The binder covered a patch of the ATP-dependent dethiobiotin synthetase BioD from Burkholderia ambifaria where loops meet short stretches of helix and a strand. Proline, methionine and alanine side chains offered nonpolar surface there, interspersed with polar and charged groups. All structures and binding effects described here were predicted by computation, and none was measured in a laboratory.

Target sequence: MTAPLSLFVTGTDTEIGKTFVSAAMLHGFARHGLRAAALKPVAAGAYERDGVWRNEDADQLDAAANVVLPPELRTPFLLKAPAAPHIVAAQEGVTLDIDTIVACHREALTRADVVVVEGVGGFRVPLTDTQDTADLAVALGLPVVLVVGVRLGCISHALLTADAIRQRGLTLAGWVANHVDPAMSYADENVATIRDWLAREHGAPLLGRIPHMSPAAAESAAAMLDIAALVETLRAAQH

Starting binder, 66 residues long: QKMTSEDIKRAVDLLFKLMSANYRRRKAAEKAGDEEAVRRIEEADEKIIEIIEEYAELREKLRESQ

Predicted complex (target, then binder):
């Protein structure tokens, strides 16, 4: 009878494994007895199967969720071309409407114990001429989990993204180190630096480190994440 | 001696490092065309993940007992 939980997943960049980490969290929530659903409200890049347009990220999220939402609820804005959302939306004659996404999120909360909302690209990605994904995050008002792709430049990206999240009045609930570059020199030292700075400046704990997993099974990666600590944080944020 | 939360964190960190080393070993085996070695390394990683899962459960029990 507790109120449903929710979080917004953002990343330091595109292609840093945000969807893989989101899927791992969904499996982790399921292991903790929660009914878990996911939204990918804006997806850029689609393929057609049996007359139906699909998105690879959305498919991965559906496979990991134990509550599968209708496609139009889970991804109200599916853009065909894999490029900047506001550009593709204009080309396709689509208006990316934050109010529509908020309504989808409200409906999703009636169906699950926890709803993971996955952003598109990094934290600041234009949706219209005047609004971006940070405006979406503010409209949802959710605790944020930051996925950091551990590769050269990740310290700067993590610190700048965390500052942008806080500047918008959002809470950084935690972060995940995803080791996307297995050849990176000083990867441990980079993670330790980010950990120390994010803990000090934002109170944001490292939820876990995911090694470079070949061909990564998100369910297996769930063991690397401190899901219980995340759940505790999400519950505290409701008060 | 009872395990502490820090003991568990240290153990998981060591297992993480082992998986990172296994990635490099698996890529070398793939380059050499040694499919048997690839399979053995993947099996080892599966066991390491099971151990990490056990530590995750122990960590939960310690938090609940405090």
């Amino acid at each position: 009878m507790t109120a449903p939980l929710s979080l917004f997943v953002t990343g330091t960049d595109t292609e840093i494994g945000k969807t893989f980490v989101s899927a791992a969290m969904l499996h982790g929530f399921a292991r903790h007895g929660l009914r878990a659903a996911a939204l990918k409200p804006v997806a850029a890049g689609a393929y057609e199967r049996d007359g139906v347009w699909r998105n690879e990220d959305a498919d991965q999220l559906d496979a990991a969720a134990n509550v599968v939402l209708p496609p139009e609820l889970r991804t109200p804005f599916l853009l065909k071309a894999p490029a900047a959302p506001h550009i593709v939306a204009a080309q396709e004659g689509v208006t990316l409407d934050i109010d529509t996404i908020v309504a989808c999120h409200r409906e999703a909360l009636t169906r699950a114990d926890v709803v993971v909302v996955e952003g598109v690209g990094g934290f600041r990605v234009p949706l219209t001429d005047t609004q971006d994904t940070a405006d979406l995050a503010v409209a949802l008002g959710l605790p944020v989990v930051l996925v950091v792709g551990v590769r050269l430049g990740c310290i700067s990206h993590a610190l700048l993204t965390a500052d942008a999240i806080r500047q918008r009045g959002l809470t950084l609930a935690g972060w995940v180190a995803n080791h996307v570059d297995p050849a990176m020199s000083y990867a441990d030292e980079n993670v330790a630096t980010i950990r120390d700075w994010l803990a000090r400046e934002h109170g944001a704990p490292l939820l876990g480190r995911i090694p470079h997993m070949s061909p990564a099974a998100a369910e297996s990666a769930a063991a690397m994440l401190d899901i219980a600590a995340l759940v505790e944080t999400l519950r505290a944020a409701q008060h | 001696q009872k395990m502490t939360s820090e003991d568990i964190k240290r153990a998981v960190d060591l297992l993480f490092k082992l998986m990172s080393a296994n990635y490099r070993r698996r890529k070398a085996a793939e380059k050499a065309g040694d499919e048997e070695a690839v399979r053995r390394i993947e099996e080892a990683d599966e066991k390491i993940i099971e151990i990490i899962e056990e530590y995750a459960e122990l960590r939960e029990k310690l938090r609940e007992s405090q």

Two binder helices formed the interface. On the first, F16 lay against target H179, R209, I210, P211 and M224, with M19 and Y23 continuing along that face. On the second, I49 and I52 made packing contacts, E53 formed a salt bridge with target R31, and R59 and R63 paired with target D226. This design was the initial reference, the running best on which each variant was built and against which it was judged.

The first variant, A37S with I52E, was a better predicted binder. In the second helix, I52 had rested on target A223 and M224, whereas glutamate retained only M224. Position 37 had no lasting contact in either form. Glutamate can pack through its methylene groups while leaving its charge in water, but the contacts did not explain the gain. Both edits were carried forward.

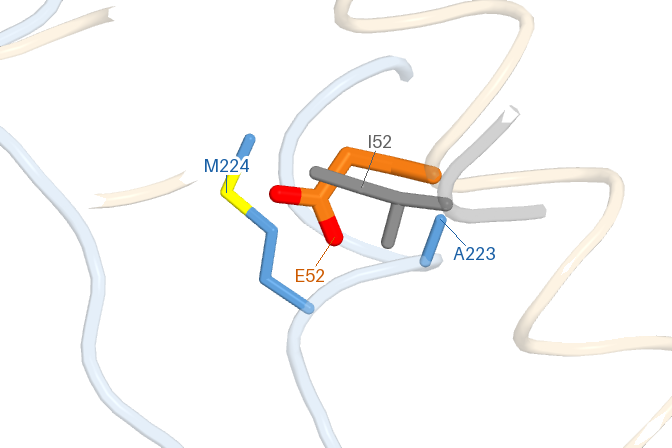
I52E beside target A223 and M224, with the old side chain gray, the new one orange and target residues blue. Only one of the repeated predictions is pictured each time, with dashes for its possible hydrogen bonds; some don't hold up in repeat predictions, and the text doesn't count them.

With R59H and L62K, predicted affinity was far lower, and the reference stood. R59, late in the second helix, had formed a salt bridge with target D226, while L62 had no regular partner. The edited binder could not be placed reliably, so the loss of that bridge could not be separated from the effect of the new lysine.

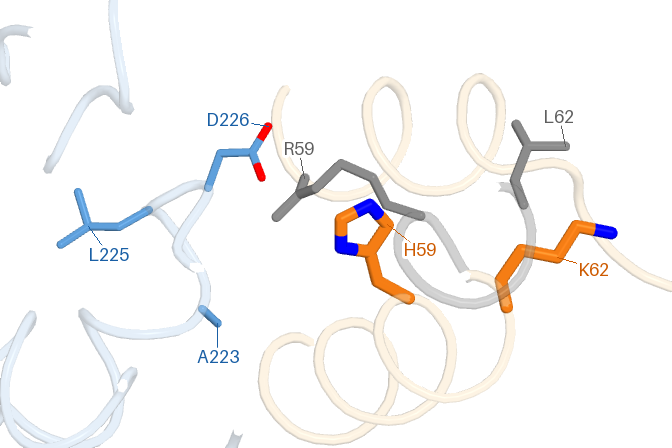
R59H and L62K with target A223, L225 and D226.

Combining Y23L, D34G and R59H gave a better predicted binder, which became the reference. Y23 had lain on target P182 and H212; leucine instead met P211 and M213, suitable partners for an aliphatic side chain. H59 exchanged the salt bridge for packing against target L225 and D226, and loop position 34 stayed out of contact. The binder shifted: E52 gained a hydrogen bond to target S220 and packing on S220 and A223, while I49 left S220 and E53 lost target R31 and A223. No single edit could be credited, but the salt bridge at 59 was evidently dispensable in this setting.

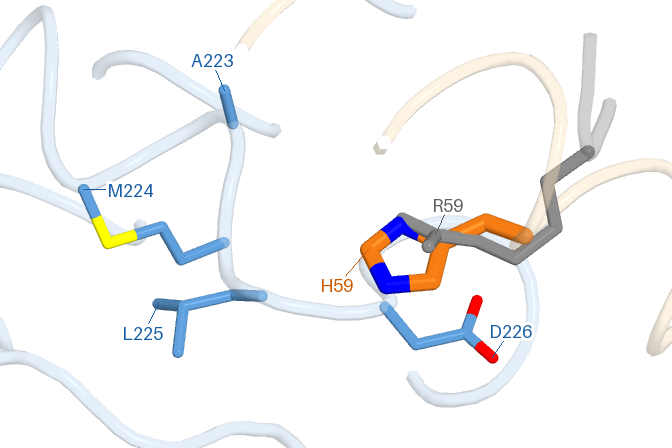
R59H with target A223, M224, L225 and D226.

The variant bearing M19K, E52N and H59I was a much poorer predicted binder and was dropped. In the reference, M19 touched target M224, E52 bonded to target S220, and H59 lay on target L225 and D226. No dependable arrangement emerged afterwards. Bringing a charge into a contact between methionines was a plausible cost, although the other edits also altered interface residues.

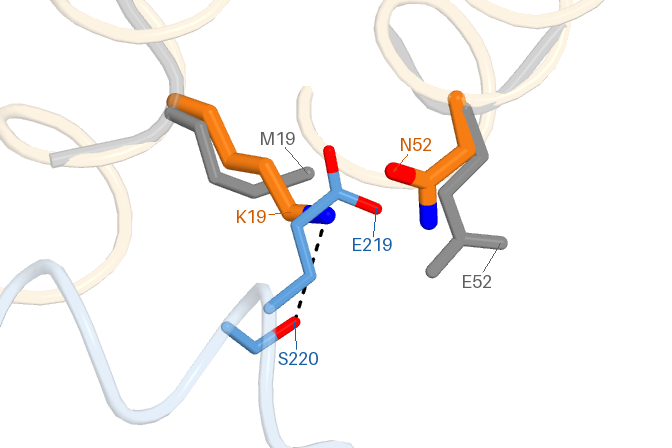
M19K and E52N near target E219 and S220, with the old binder laid onto the new pose.

K9Q, A28K and E54Q together left predicted affinity slightly higher, and all were kept. On the first helix, Q9 grazed target R195, where K9 had made no steady contact. Positions 28 and 54 remained off the interface. Removing a positive charge near an arginine may have eased repulsion, though the small gain could not be assigned to that edit.

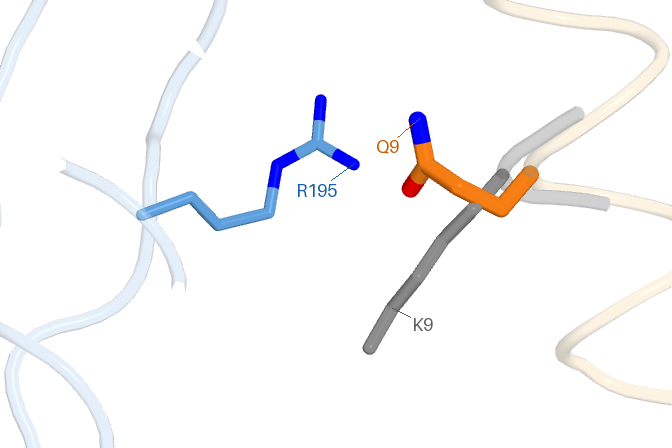
K9Q with target R195.

Pairing H59Q with E60K produced a far poorer predicted binder, which was not retained. H59 had spread across target M224, L225 and D226; glutamine kept D226 and made a hydrogen bond to the M224 backbone. Position 60 had no stable contact before or after. Elsewhere, E52 lost its bond to target S220, Y55 left target A223, and R63 moved from target A228 to D226 and A229. The new hydrogen bond apparently did not make up for the ring's packing and the other losses, though the charge reversal at 60 may also have mattered.

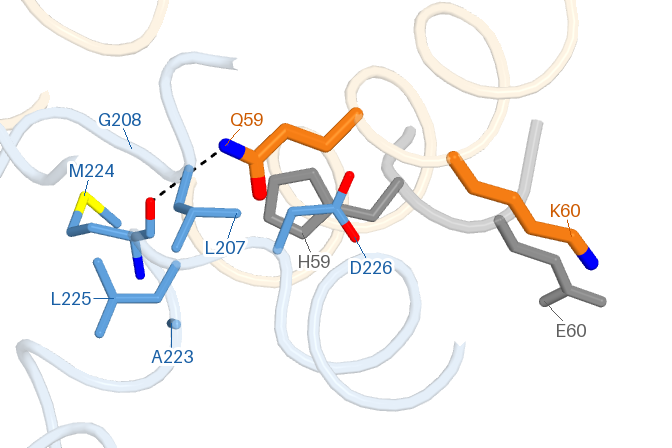
H59Q and E60K with target L207, G208, A223, M224, L225 and D226.

For F16A with R63Y, predicted affinity was much lower, leaving the reference unchanged. The F16 ring had nestled among target H179, R209, I210 and P211, and R63 had leaned on target A228. The variant had no well-defined position on the target. Alanine cannot fill the space of a phenyl ring, which made F16A the likelier cause, without clearing R63Y.

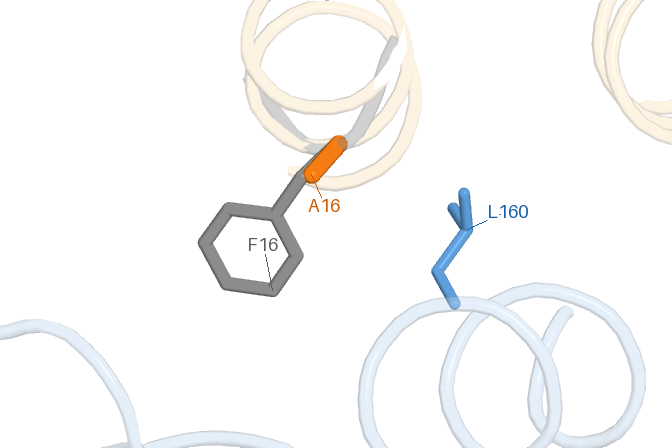
F16A near target L160, with the old binder laid onto the new pose.

E52Q and H59A made a far poorer predicted binder and were discarded. Glutamine removed the charge from the group bonded to target S220, and alanine removed the ring that had covered target M224, L225 and D226. The new contacts were too uncertain to interpret, but a weakened hold by the second helix was a reasonable inference.

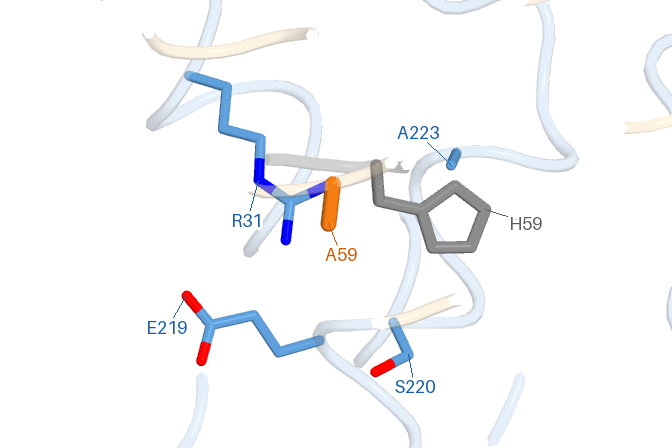
H59A with target R31, E219, S220 and A223, the old binder overlaid on the new pose.

When S20T was combined with L62K, predicted affinity was far lower, and the reference remained. S20 had only brushed target P211, as L62 had target D226, yet the variant found no reliable placement. Such light contacts hardly explained the loss. L62K had now appeared in two heavy losses, suggesting that lysine was unwelcome there despite the nearby aspartate.

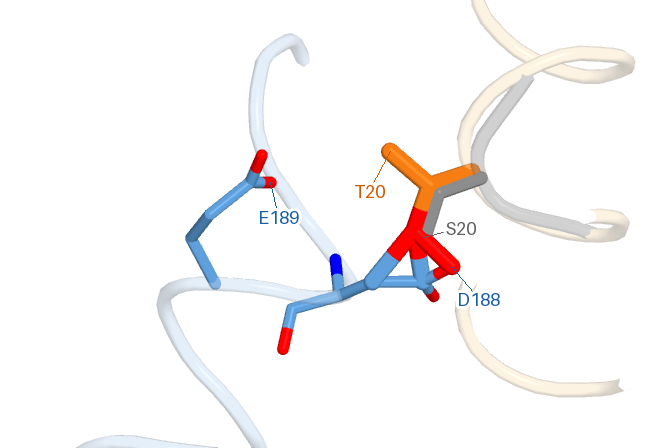
S20T near target D188 and E189, with the old binder laid onto the new pose.

A variant with F16Q, H59A and L62R was a much poorer predicted binder and was set aside. It lacked both the ring that met target H179 and R209 to P211 and the ring that met target M224 to D226, and it added a charge at 62. Its position was unresolved. Losing packing on both helices probably contributed.

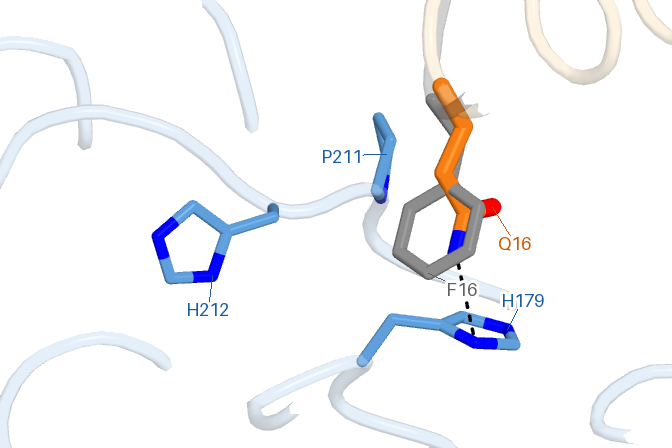
F16Q with target H179, P211 and H212, the old binder overlaid on the new pose.

After Q9D, F16D and Y55V, predicted affinity was far lower, so none was kept. Q9 had skimmed target R195, F16 had occupied its site by target I210 and P211, and Y55 had covered target A223 and M224. No trustworthy complex was obtained. Any attraction between D9 and the arginine was presumably outweighed by a small, charged residue at 16, a shorter one at 55, or both.

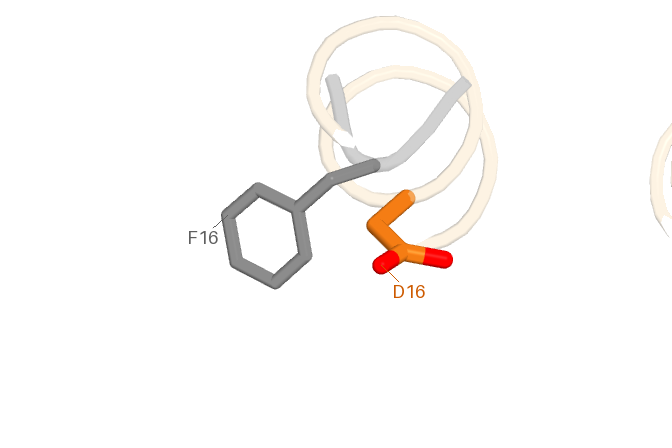
F16D, with the old binder laid onto the new pose and no target residue near enough to draw.

The combination S20I, E52N and Y55M yielded a far poorer predicted binder and was not adopted. These positions had faced target P211, S220, A223 and M224. The binder now sat differently, with I20 against target T100, N52 hydrogen-bonded to target R106 and M55 just reaching target E107. Bulky isoleucine may have fitted badly beside P211, but no edit was isolated.

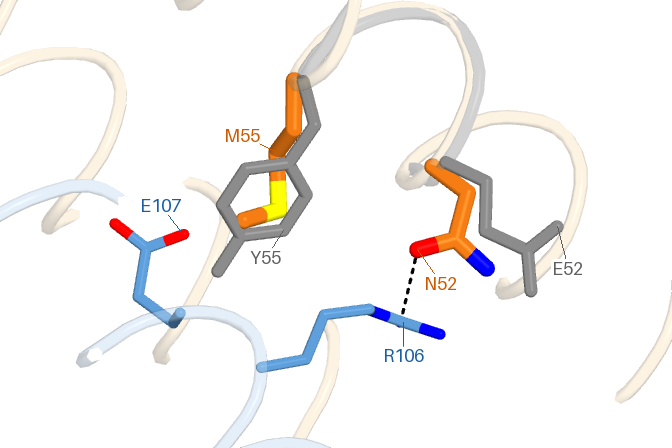
E52N and Y55M with target R106 and E107, the old binder overlaid on the new pose.

With D7E, S20T and E50Q, predicted affinity was slightly higher, and this variant became the reference. T20 touched target P211 as lightly as serine had, positions 7 and 50 stayed out of contact, and R63 lost target A228. Nothing in these contacts accounted for the gain. Threonine was tolerated here, however, which strengthened the case against its earlier companion, L62K.

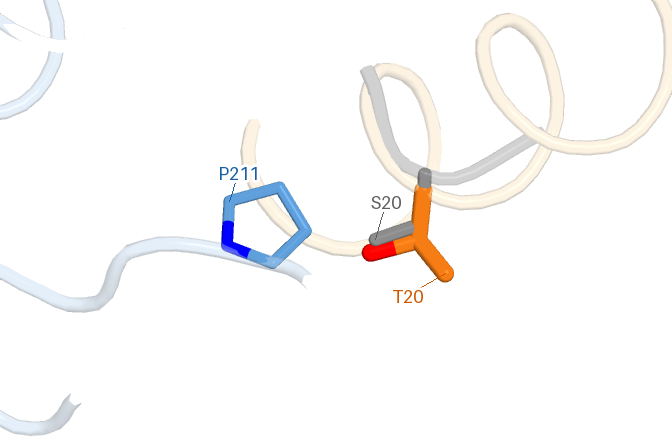
S20T with target P211.

E52N, Y55M and H59Y left predicted affinity about the same, and the reference was retained. N52 hydrogen-bonded to the backbone of target S220 and, like glutamate, rested on A223. M55 kept target M224 but lost A223. Y59 preserved the histidine's packing and added a hydrogen bond to the target M224 backbone, while F16 gained target M224 and R63 regained target A228. E52N and Y55M were thus acceptable in this company: either Y59 compensated for them, or other edits had driven the earlier losses.

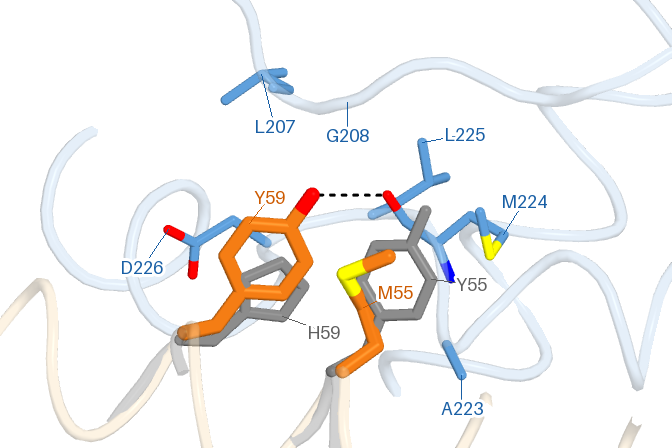
H59Y and Y55M with target L207, G208, A223, M224, L225 and D226.

The best design overall carried D7E, K9Q, S20T, Y23L, A28K, D34G, A37S, E50Q, I52E, E54Q and R59H. It was a far better predicted binder than the start, with moderate confidence in its modelled interface.

Final sequence: QKMTSEEIQRAVDLLFKLMTANLRRRKKAEKAGGEESVRRIEEADEKIIQIEEQYAELHEKLRESQ

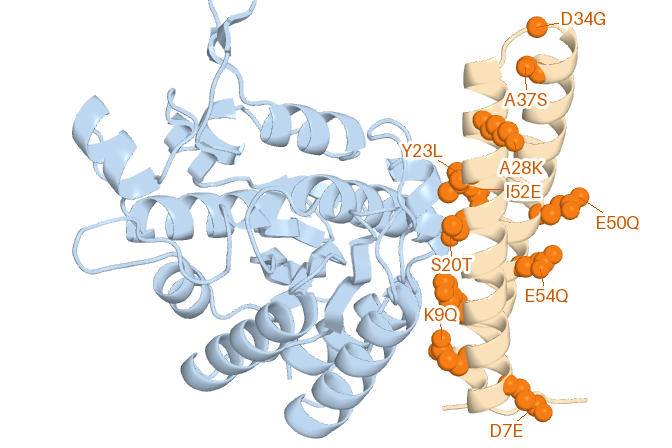
The final complex, with the target pale blue, the binder pale orange and side chains that differ from the start as orange spheres.

On this target, the predictions favored broad packing from both helices. On the first, that meant an aromatic ring at 16 against target H179 and R209 to P211, with nonpolar side chains at 19, against target M224, and at 23, against target P211 and M213. On the second, it meant a hydrogen-bonding partner for target S220 at 52, a large residue over target M224 at 55, and a ring, histidine or tyrosine, across target M224 to D226 at 59. The final interface also included a salt bridge from binder D13 to target R195 and packing of binder R63 on target E232. The predictions disfavored variants with small or polar residues at 16, lysine at 19, isoleucine at 20, valine at 55, alanine, isoleucine or glutamine at 59, or a positive charge at 62, although each of these was seen only alongside other edits.